# Redesigning a minibinder for a PepSY domain-containing protein

The target is a PepSY domain-containing protein from unclassified Nitrososphaerota.

Target sequence: MVARGTIEATQAEEIAIKFLRQHYSVIKAEKSVLGDGERVWMIDVLASSFDNQKKIEVKVNARTGMIVEWH

Starting binder sequence: SRRERQLRVAVQLVAVIDARAAHIKTNNLSAEQRIMRRLNRAVDRVLDEAERGRVSRRTQLAAIRAMREFADAVGDPTLDRITDEFERIVRAN

Modelled complex:
């Protein structure tokens, strides 16, 4: 069986940033950790909404690049 | 071969994903998250089974259902067409 390779941290960051730009002024990705048994990139993104900065964690599937969830 | 067919199924699912890192076009965030979680689980299961050499018909049909829910929520005819092609492949085999 030919396995699909895992996306890289920079790709996961780009995916997370692109997704969040639909809702926020994105400042930067601060941290990228491959977790959940190497299945999920956990991307911390610093974003601005209204007059506030907040850190949003975006979970990106490491095999597929899908947004799994964010908060 | 079966292995090649299962790889083709996985490639179709990846095509959906590569076409869509896109936001679902509703303002209902909990509905959006449920749809994204269902699709993610369905795709992960297809890939897990493909790694083991066989994707069950039940798993393939569940992926089709998740893809349709996602395509409907996004309203993208390209996703509808990809989903139709995937279903055609699954039902032919």
């Amino acid at each position: 069986m030919v396995a699909r390779g895992t996306i890289e941290a920079t790709q996961a960051e780009e995916i997370a940033i692109k997704f969040l730009r639909q809702h926020y002024s994105v400042i930067k990705a601060e941290k990228s950790v491959l977790g959940d048994g190497e299945r999920v990139w956990m991307i911390d993104v610093l974003a601005s909404s209204f007059d506030n900065q907040k850190k949003i964690e975006v979970k990106v599937n490491a095999r597929t690049g899908m947004i799994v969830e964010w908060h | 071969s079966r292995r090649e067919r299962q790889l083709r199924v996985a490639v179709q699912l990846v095509a959906v994903i590569d076409a869509r890192a896109a936001h679902i076009k509703t303002n209902n965030l909990s509905a959006e998250q449920r749809i994204m979680r269902r699709l993610n689980r369905a795709v992960d299961r297809v890939l897990d089974e493909a790694e083991r050499g066989r994707v069950s018909r039940r798993t393939q049909l569940a992926a089709i259902r998740a893809m349709r829910e996602f395509a409907d929520a996004v309203g993208d005819p390209t996703l509808d067409r990809i989903t139709d092609e995937f279903e055609r492949i699954v039902r032919a085999n």

All structures and binding outcomes here are computer predictions, not laboratory measurements.

## Trial 1: V9L, K25R and D80R

Together, V9L, K25R and D80R are predicted to be neutral. None of these binder positions keeps steady contact with the target, before or after. The binder shifts, bringing its I24 against target F19 while its M36 leaves target I67. The starting design stays.

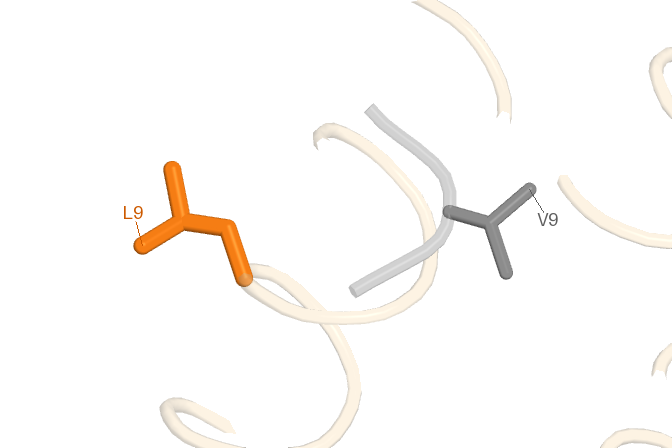
V9L, with the old binder overlaid on the new pose and no target residue near enough to draw; close-ups show old side chains in gray, new ones in orange and target residues in blue. The close-ups each come from a single predicted structure, whose polar contacts are dashed; some don't hold up in repeat predictions, and the text doesn't count them.

## Trial 2: E32Y, N40Y and L47W

The calculation strongly disfavors E32Y, N40Y and L47W, and finds no reliable binding arrangement. Originally, binder E32 rests against target W70 and L47 against target R63, while N40 hydrogen-bonds to target N61 and nestles against M66 and V68. Bulky aromatic rings may not fit these places, though no single change can be blamed. All are discarded.

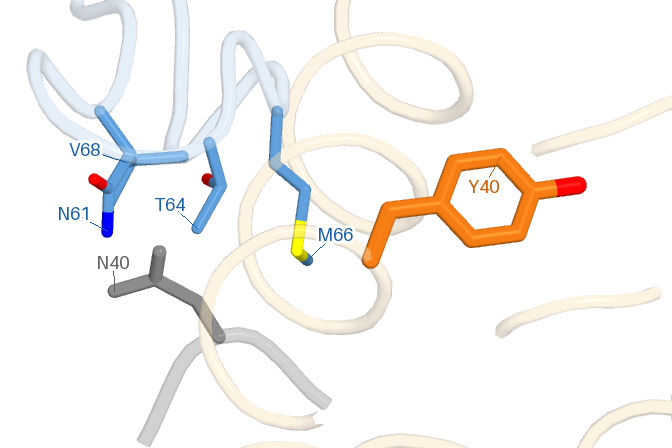
N40Y overlaid on the earlier design's pose, with target N61, T64, M66 and V68.

## Trial 3: D44S and D48G

With D44S and D48G, the binder is predicted to bind far worse, and the model cannot place it with confidence. Binder D44 had a hydrogen bond to target N61, plus a backbone hydrogen bond and a salt bridge to R63. D48 had salt bridges to target R39 and R63. Serine and glycine offer these arginines no negative charge, which probably explains the loss. The aspartates stay.

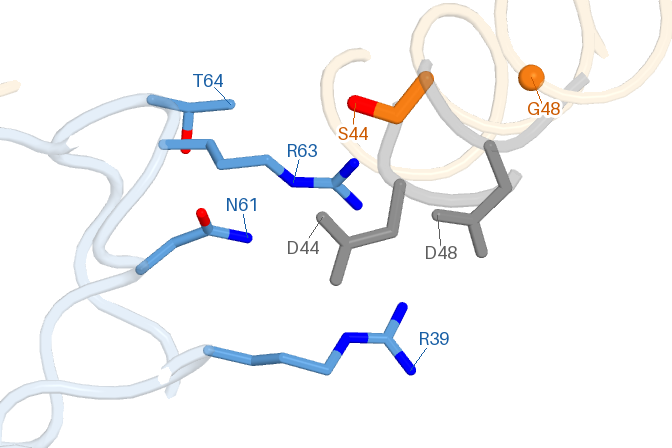
D44S and D48G overlaid on the earlier design's pose, with target R39, N61, R63 and T64.

## Trial 4: E32D, V43F and I64A

The combination of E32D, V43F and I64A is far superior by the score. In the binder's second helix, V43 only grazed target T64 and M66, whereas F43 sits against M66. The shorter D32 gives up the loop's contact with target W70, and binder position 64 remains out of contact.

The binder also repositions, so that its V14, A21 and Q33 meet target V2, T64 and E69, respectively. An aromatic ring pairs well with methionine, making F43 a plausible contributor, but the changes are not tested separately. This becomes the best design so far.

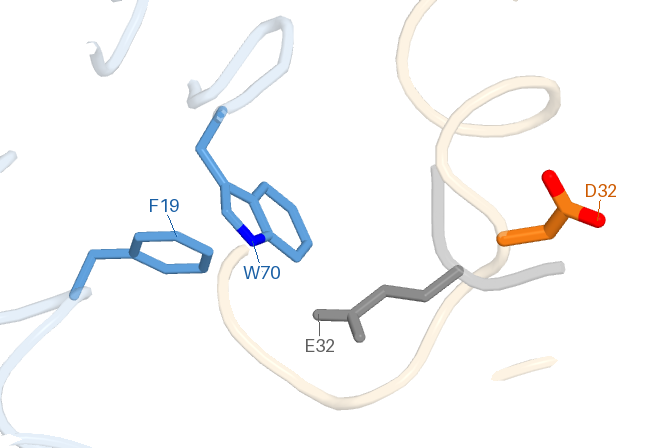
E32D, with target F19 and W70.

## Trial 5: K25R

On its own, K25R is predicted to be beneficial. The lysine, in the binder's first helix, had no lasting contact. The arginine lies against target I15 and G65, hydrogen-bonds to the backbone of T64, and makes a backbone hydrogen bond with K18. Its longer reach and broad hydrogen-bonding tip seem to suit this exposed target backbone.

The same change made no steady contact in trial 1, so its value may depend on the pose reached in trial 4. R25 is carried forward.

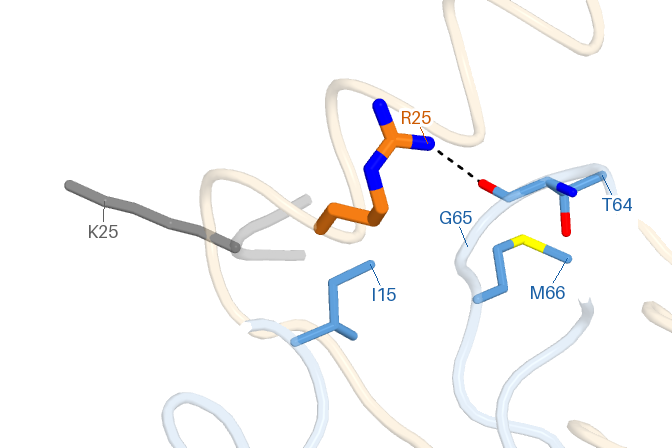
K25R, with the old binder overlaid on the new pose, beside target I15, T64, G65 and M66.

## Trial 6: R20F and R45Q

The calculation favors R20F with R45Q. Neither binder position touches the target consistently in either version, and binder Q33 loses its contact with target E69, so the contacts do not explain the gain. Both changes join the best design so far.

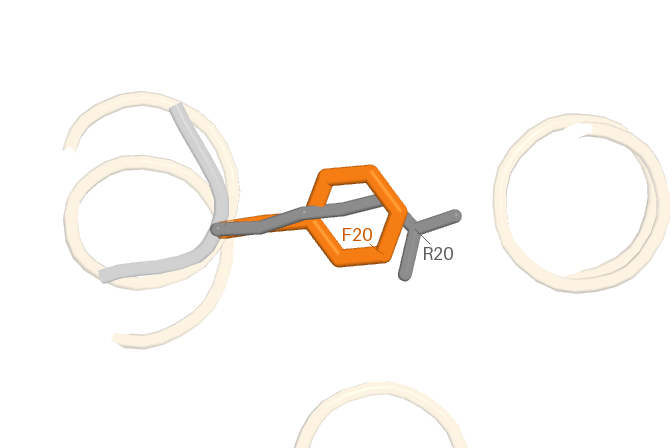
R20F, with no target residue near enough to draw.

## Trial 7: V9L, P77R and I82L

Predicted binding is essentially unchanged by V9L, P77R and I82L. These positions, in the binder's first and fourth helices, stay clear of the target with either set of side chains. The changes are not kept.

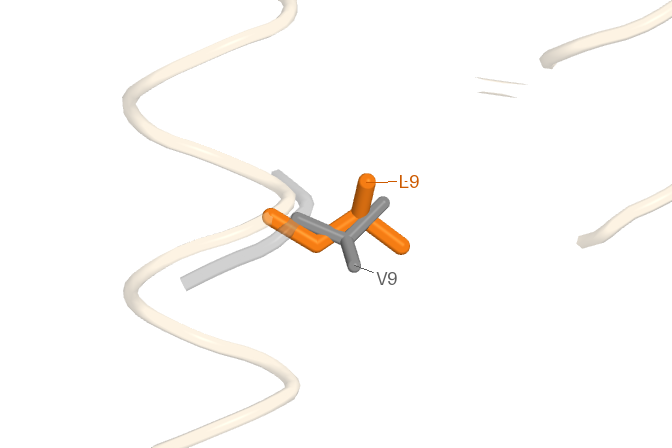
V9L, with no target residue within drawing range.

## Trial 8: V11E and T26Q

V11E and T26Q come out about level by the score. Binder position 11 has no regular partner on the target, and Q26 preserves the backbone hydrogen bond that T26 makes with target K18. The best design so far stands.

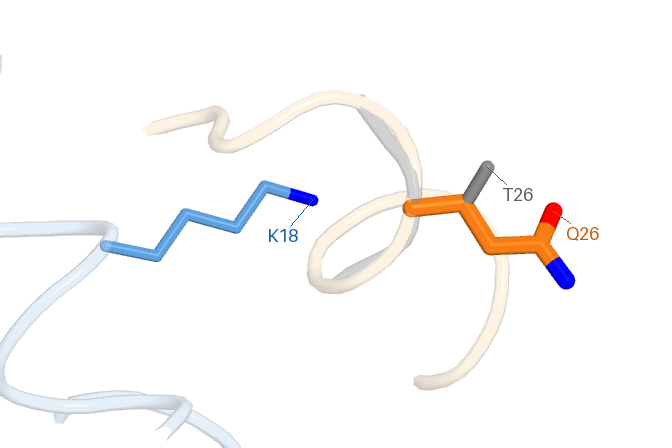
T26Q, with target K18.

## Trial 9: F43Y, L47G and D48L

F43Y, L47G and D48L are predicted to be highly deleterious, leaving no dependable model of the complex. In the best design so far, F43 contacts target M66, L47 lies against target R4 and R63, and D48 pairs with target R39 and R63.

The changes add a polar hydroxyl, replace a good helix former with flexible glycine, and remove a charge facing the arginines. Any of these could hurt, and none is kept.

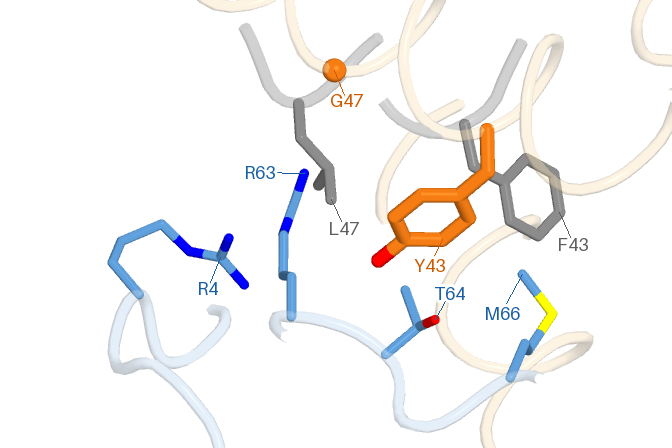
F43Y and L47G, with target R4, R63, T64 and M66.

## Trial 10: R37Q, L39R and L47A

The variant with R37Q, L39R and L47A is far inferior by the score. Binder Q37 hydrogen-bonds to target E69, which R37 only brushed. The binder's new R39 keeps the leucine's contact with target M66 and adds a hydrogen bond to the I67 backbone. A47 still touches target R63 but no longer reaches R4.

Elsewhere, binder D18 gains a salt bridge to target R63 and Q33 meets target E69. However, binder D44 loses its salt bridge and backbone hydrogen bond to R63, and binder N40 loses its bond to the I67 backbone. The new contacts apparently cannot replace the ones they disturb, and the variant is dropped.

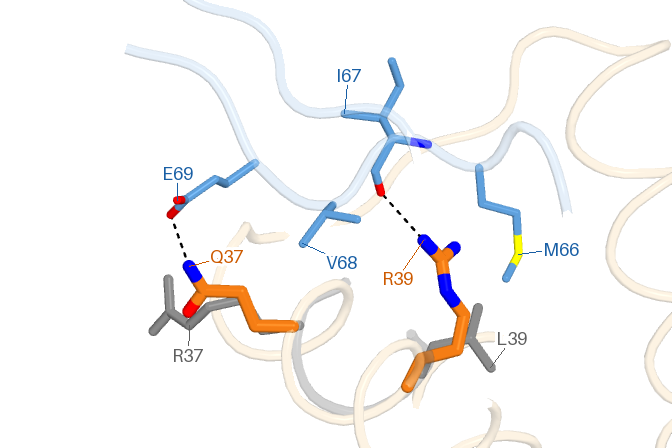
R37Q and L39R, with target M66, I67, V68 and E69.

## Trial 11: A10L, R37T and D48A

A binder carrying A10L, R37T and D48A is predicted to bind worse. L10 just reaches target V2, while T37 loses the arginine's faint contact with target V68 and E69. A48 merely skims target R63, without the aspartate's salt bridges to it and to target R39. Binder D44 also loses its backbone hydrogen bond to R63.

Binder Q33 gains contact with target E69 and a hydrogen bond to the V68 backbone, but the missing charge likely matters more. These changes are set aside.

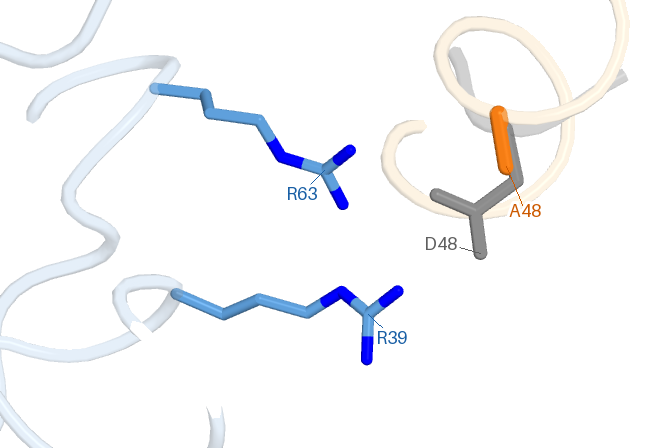
D48A, with target R39 and R63.

## Trial 12: E85L

The calculation is indifferent to E85L. Neither glutamate nor leucine at this spot in the binder's fourth helix engages the target, so E85 stays.

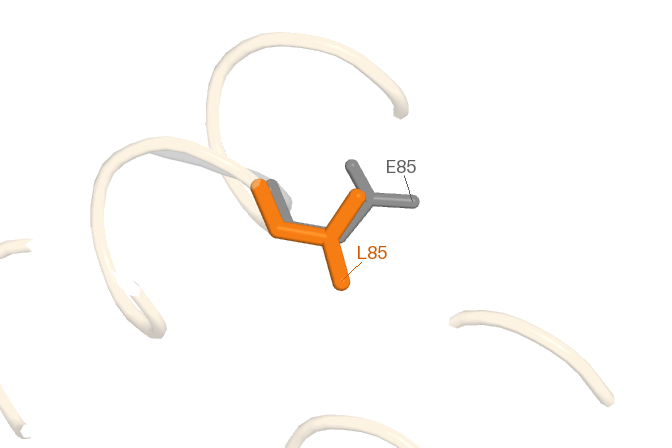
E85L, with no target residue close enough to show.

## Trial 13: T26Q

Alone, T26Q is predicted to be neutral. The backbone hydrogen bond with target K18 survives, as in trial 8, suggesting that it depends little on which of these side chains is present. T26 is retained.

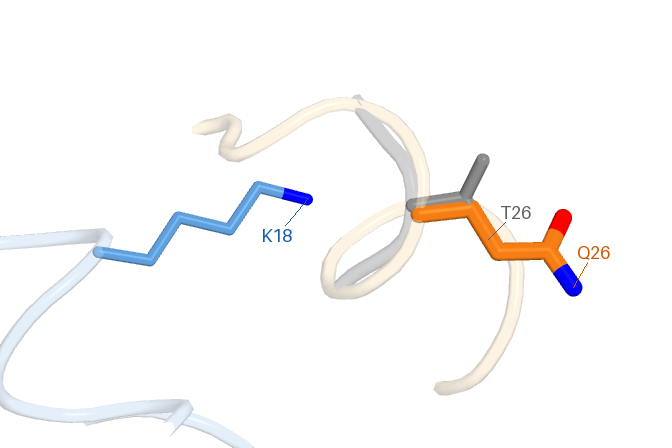
T26Q beside target K18.

## Trial 14: P77R

P77R makes no real difference to the score. Neither residue forms a stable contact with the target from the binder's fourth helix, and the proline remains.

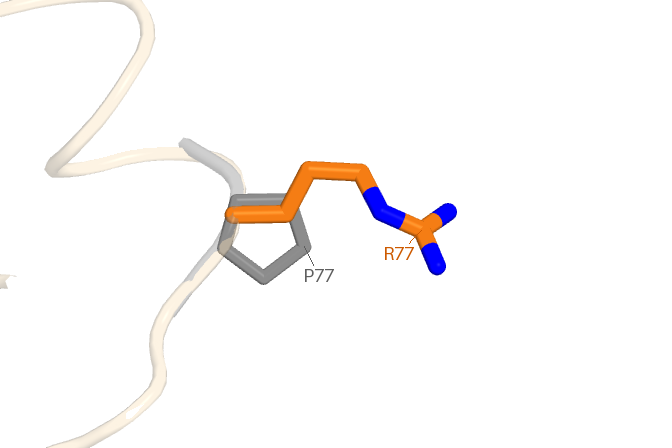
P77R, with no target residue near enough to draw.

## Trial 15: R25N and L47Q

The pair R25N and L47Q is disfavored by the calculation. Binder N25 keeps the hydrogen bonds with target K18 and T64 and adds one to the G65 backbone, but it no longer lies against I15 and G65. Q47 stays against target R63 and hydrogen-bonds to it, yet loses the leucine's contact with R4.

Both changes trade packing for hydrogen bonding, which seems a poor exchange here, although their separate effects are unknown. R25 and L47 stay.

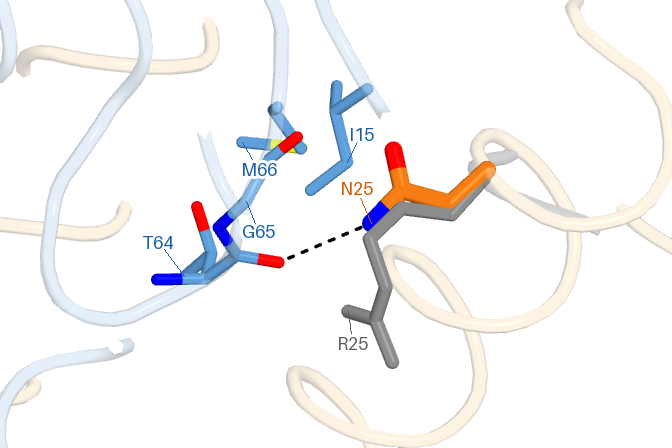
R25N, with target I15, T64, G65 and M66.

## Trial 16: D76S

Predicted binding holds steady with D76S. This binder loop position has no persistent target contact with or without its charge, so the change is not adopted.

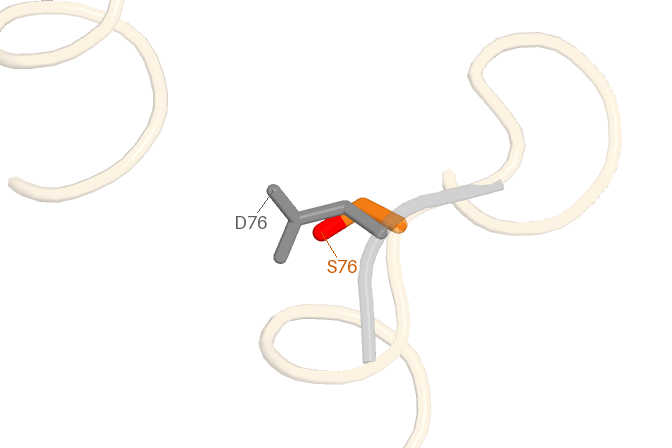
D76S, with no target residue within drawing range.

## Trial 17: L61R

L61R is neither favored nor disfavored by the calculation. Leucine and arginine alike stay off the target at this position in the binder's third helix, and L61 is kept.

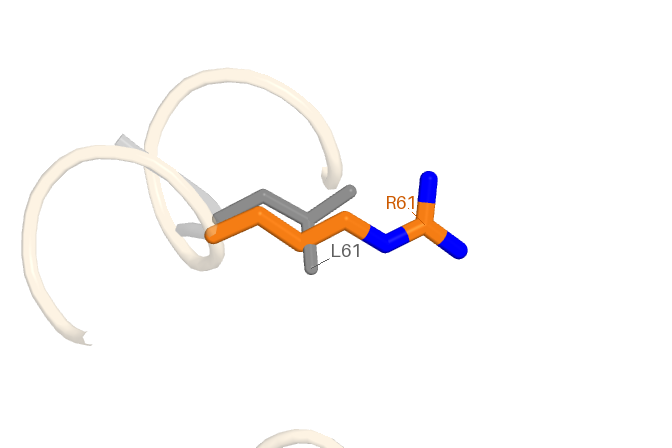
L61R, with no target residue close enough to show.

## The final design

The overall best design comes from trial 6 and carries R20F, K25R, E32D, V43F, R45Q and I64A. It is predicted to bind far better than the starting design, with a confidently modelled interface.

Final binder sequence: SRRERQLRVAVQLVAVIDAFAAHIRTNNLSADQRIMRRLNRAFDQVLDEAERGRVSRRTQLAAARAMREFADAVGDPTLDRITDEFERIVRAN

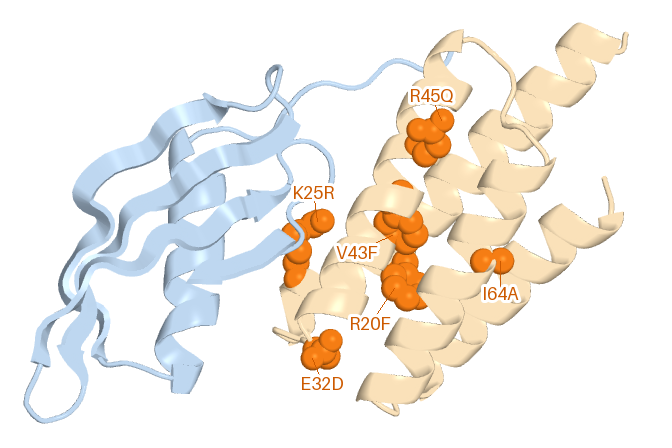
The whole final complex, with the target in pale blue, the binder in pale orange and side chains that differ from the start as orange spheres.

## What this target wants from a binder

The predictions favor a binder whose second helix follows the target from N61 to V68, with acidic side chains facing the target's arginines. Binder D44, D48 and E51 form salt bridges with target R63, D48 also reaches target R39, and D18 in the first helix pairs with target R4.

Beside these charges, the models favor nonpolar packing: binder A21, L39 and F43 around target M66, M36 against I67, and L47 against R4 and R63. A compact polar residue appears to suit binder position 40, where asparagine hydrogen-bonds to target N61 and the I67 backbone.

Arginine at binder position 25 has the clearest individual support, reaching target I15, G65 and the T64 backbone in the final pose. Nearby, binder T26 and N28 hydrogen-bond with target K18, while Q33 bonds to the backbone of target W70.

The predictions argue against removing the acids at binder positions 44 and 48, replacing L47, or trading established packing for extra hydrogen bonds, though this evidence comes from combined changes. Changes away from the interface are mostly predicted to be neutral, with R20F and R45Q an unexplained exception.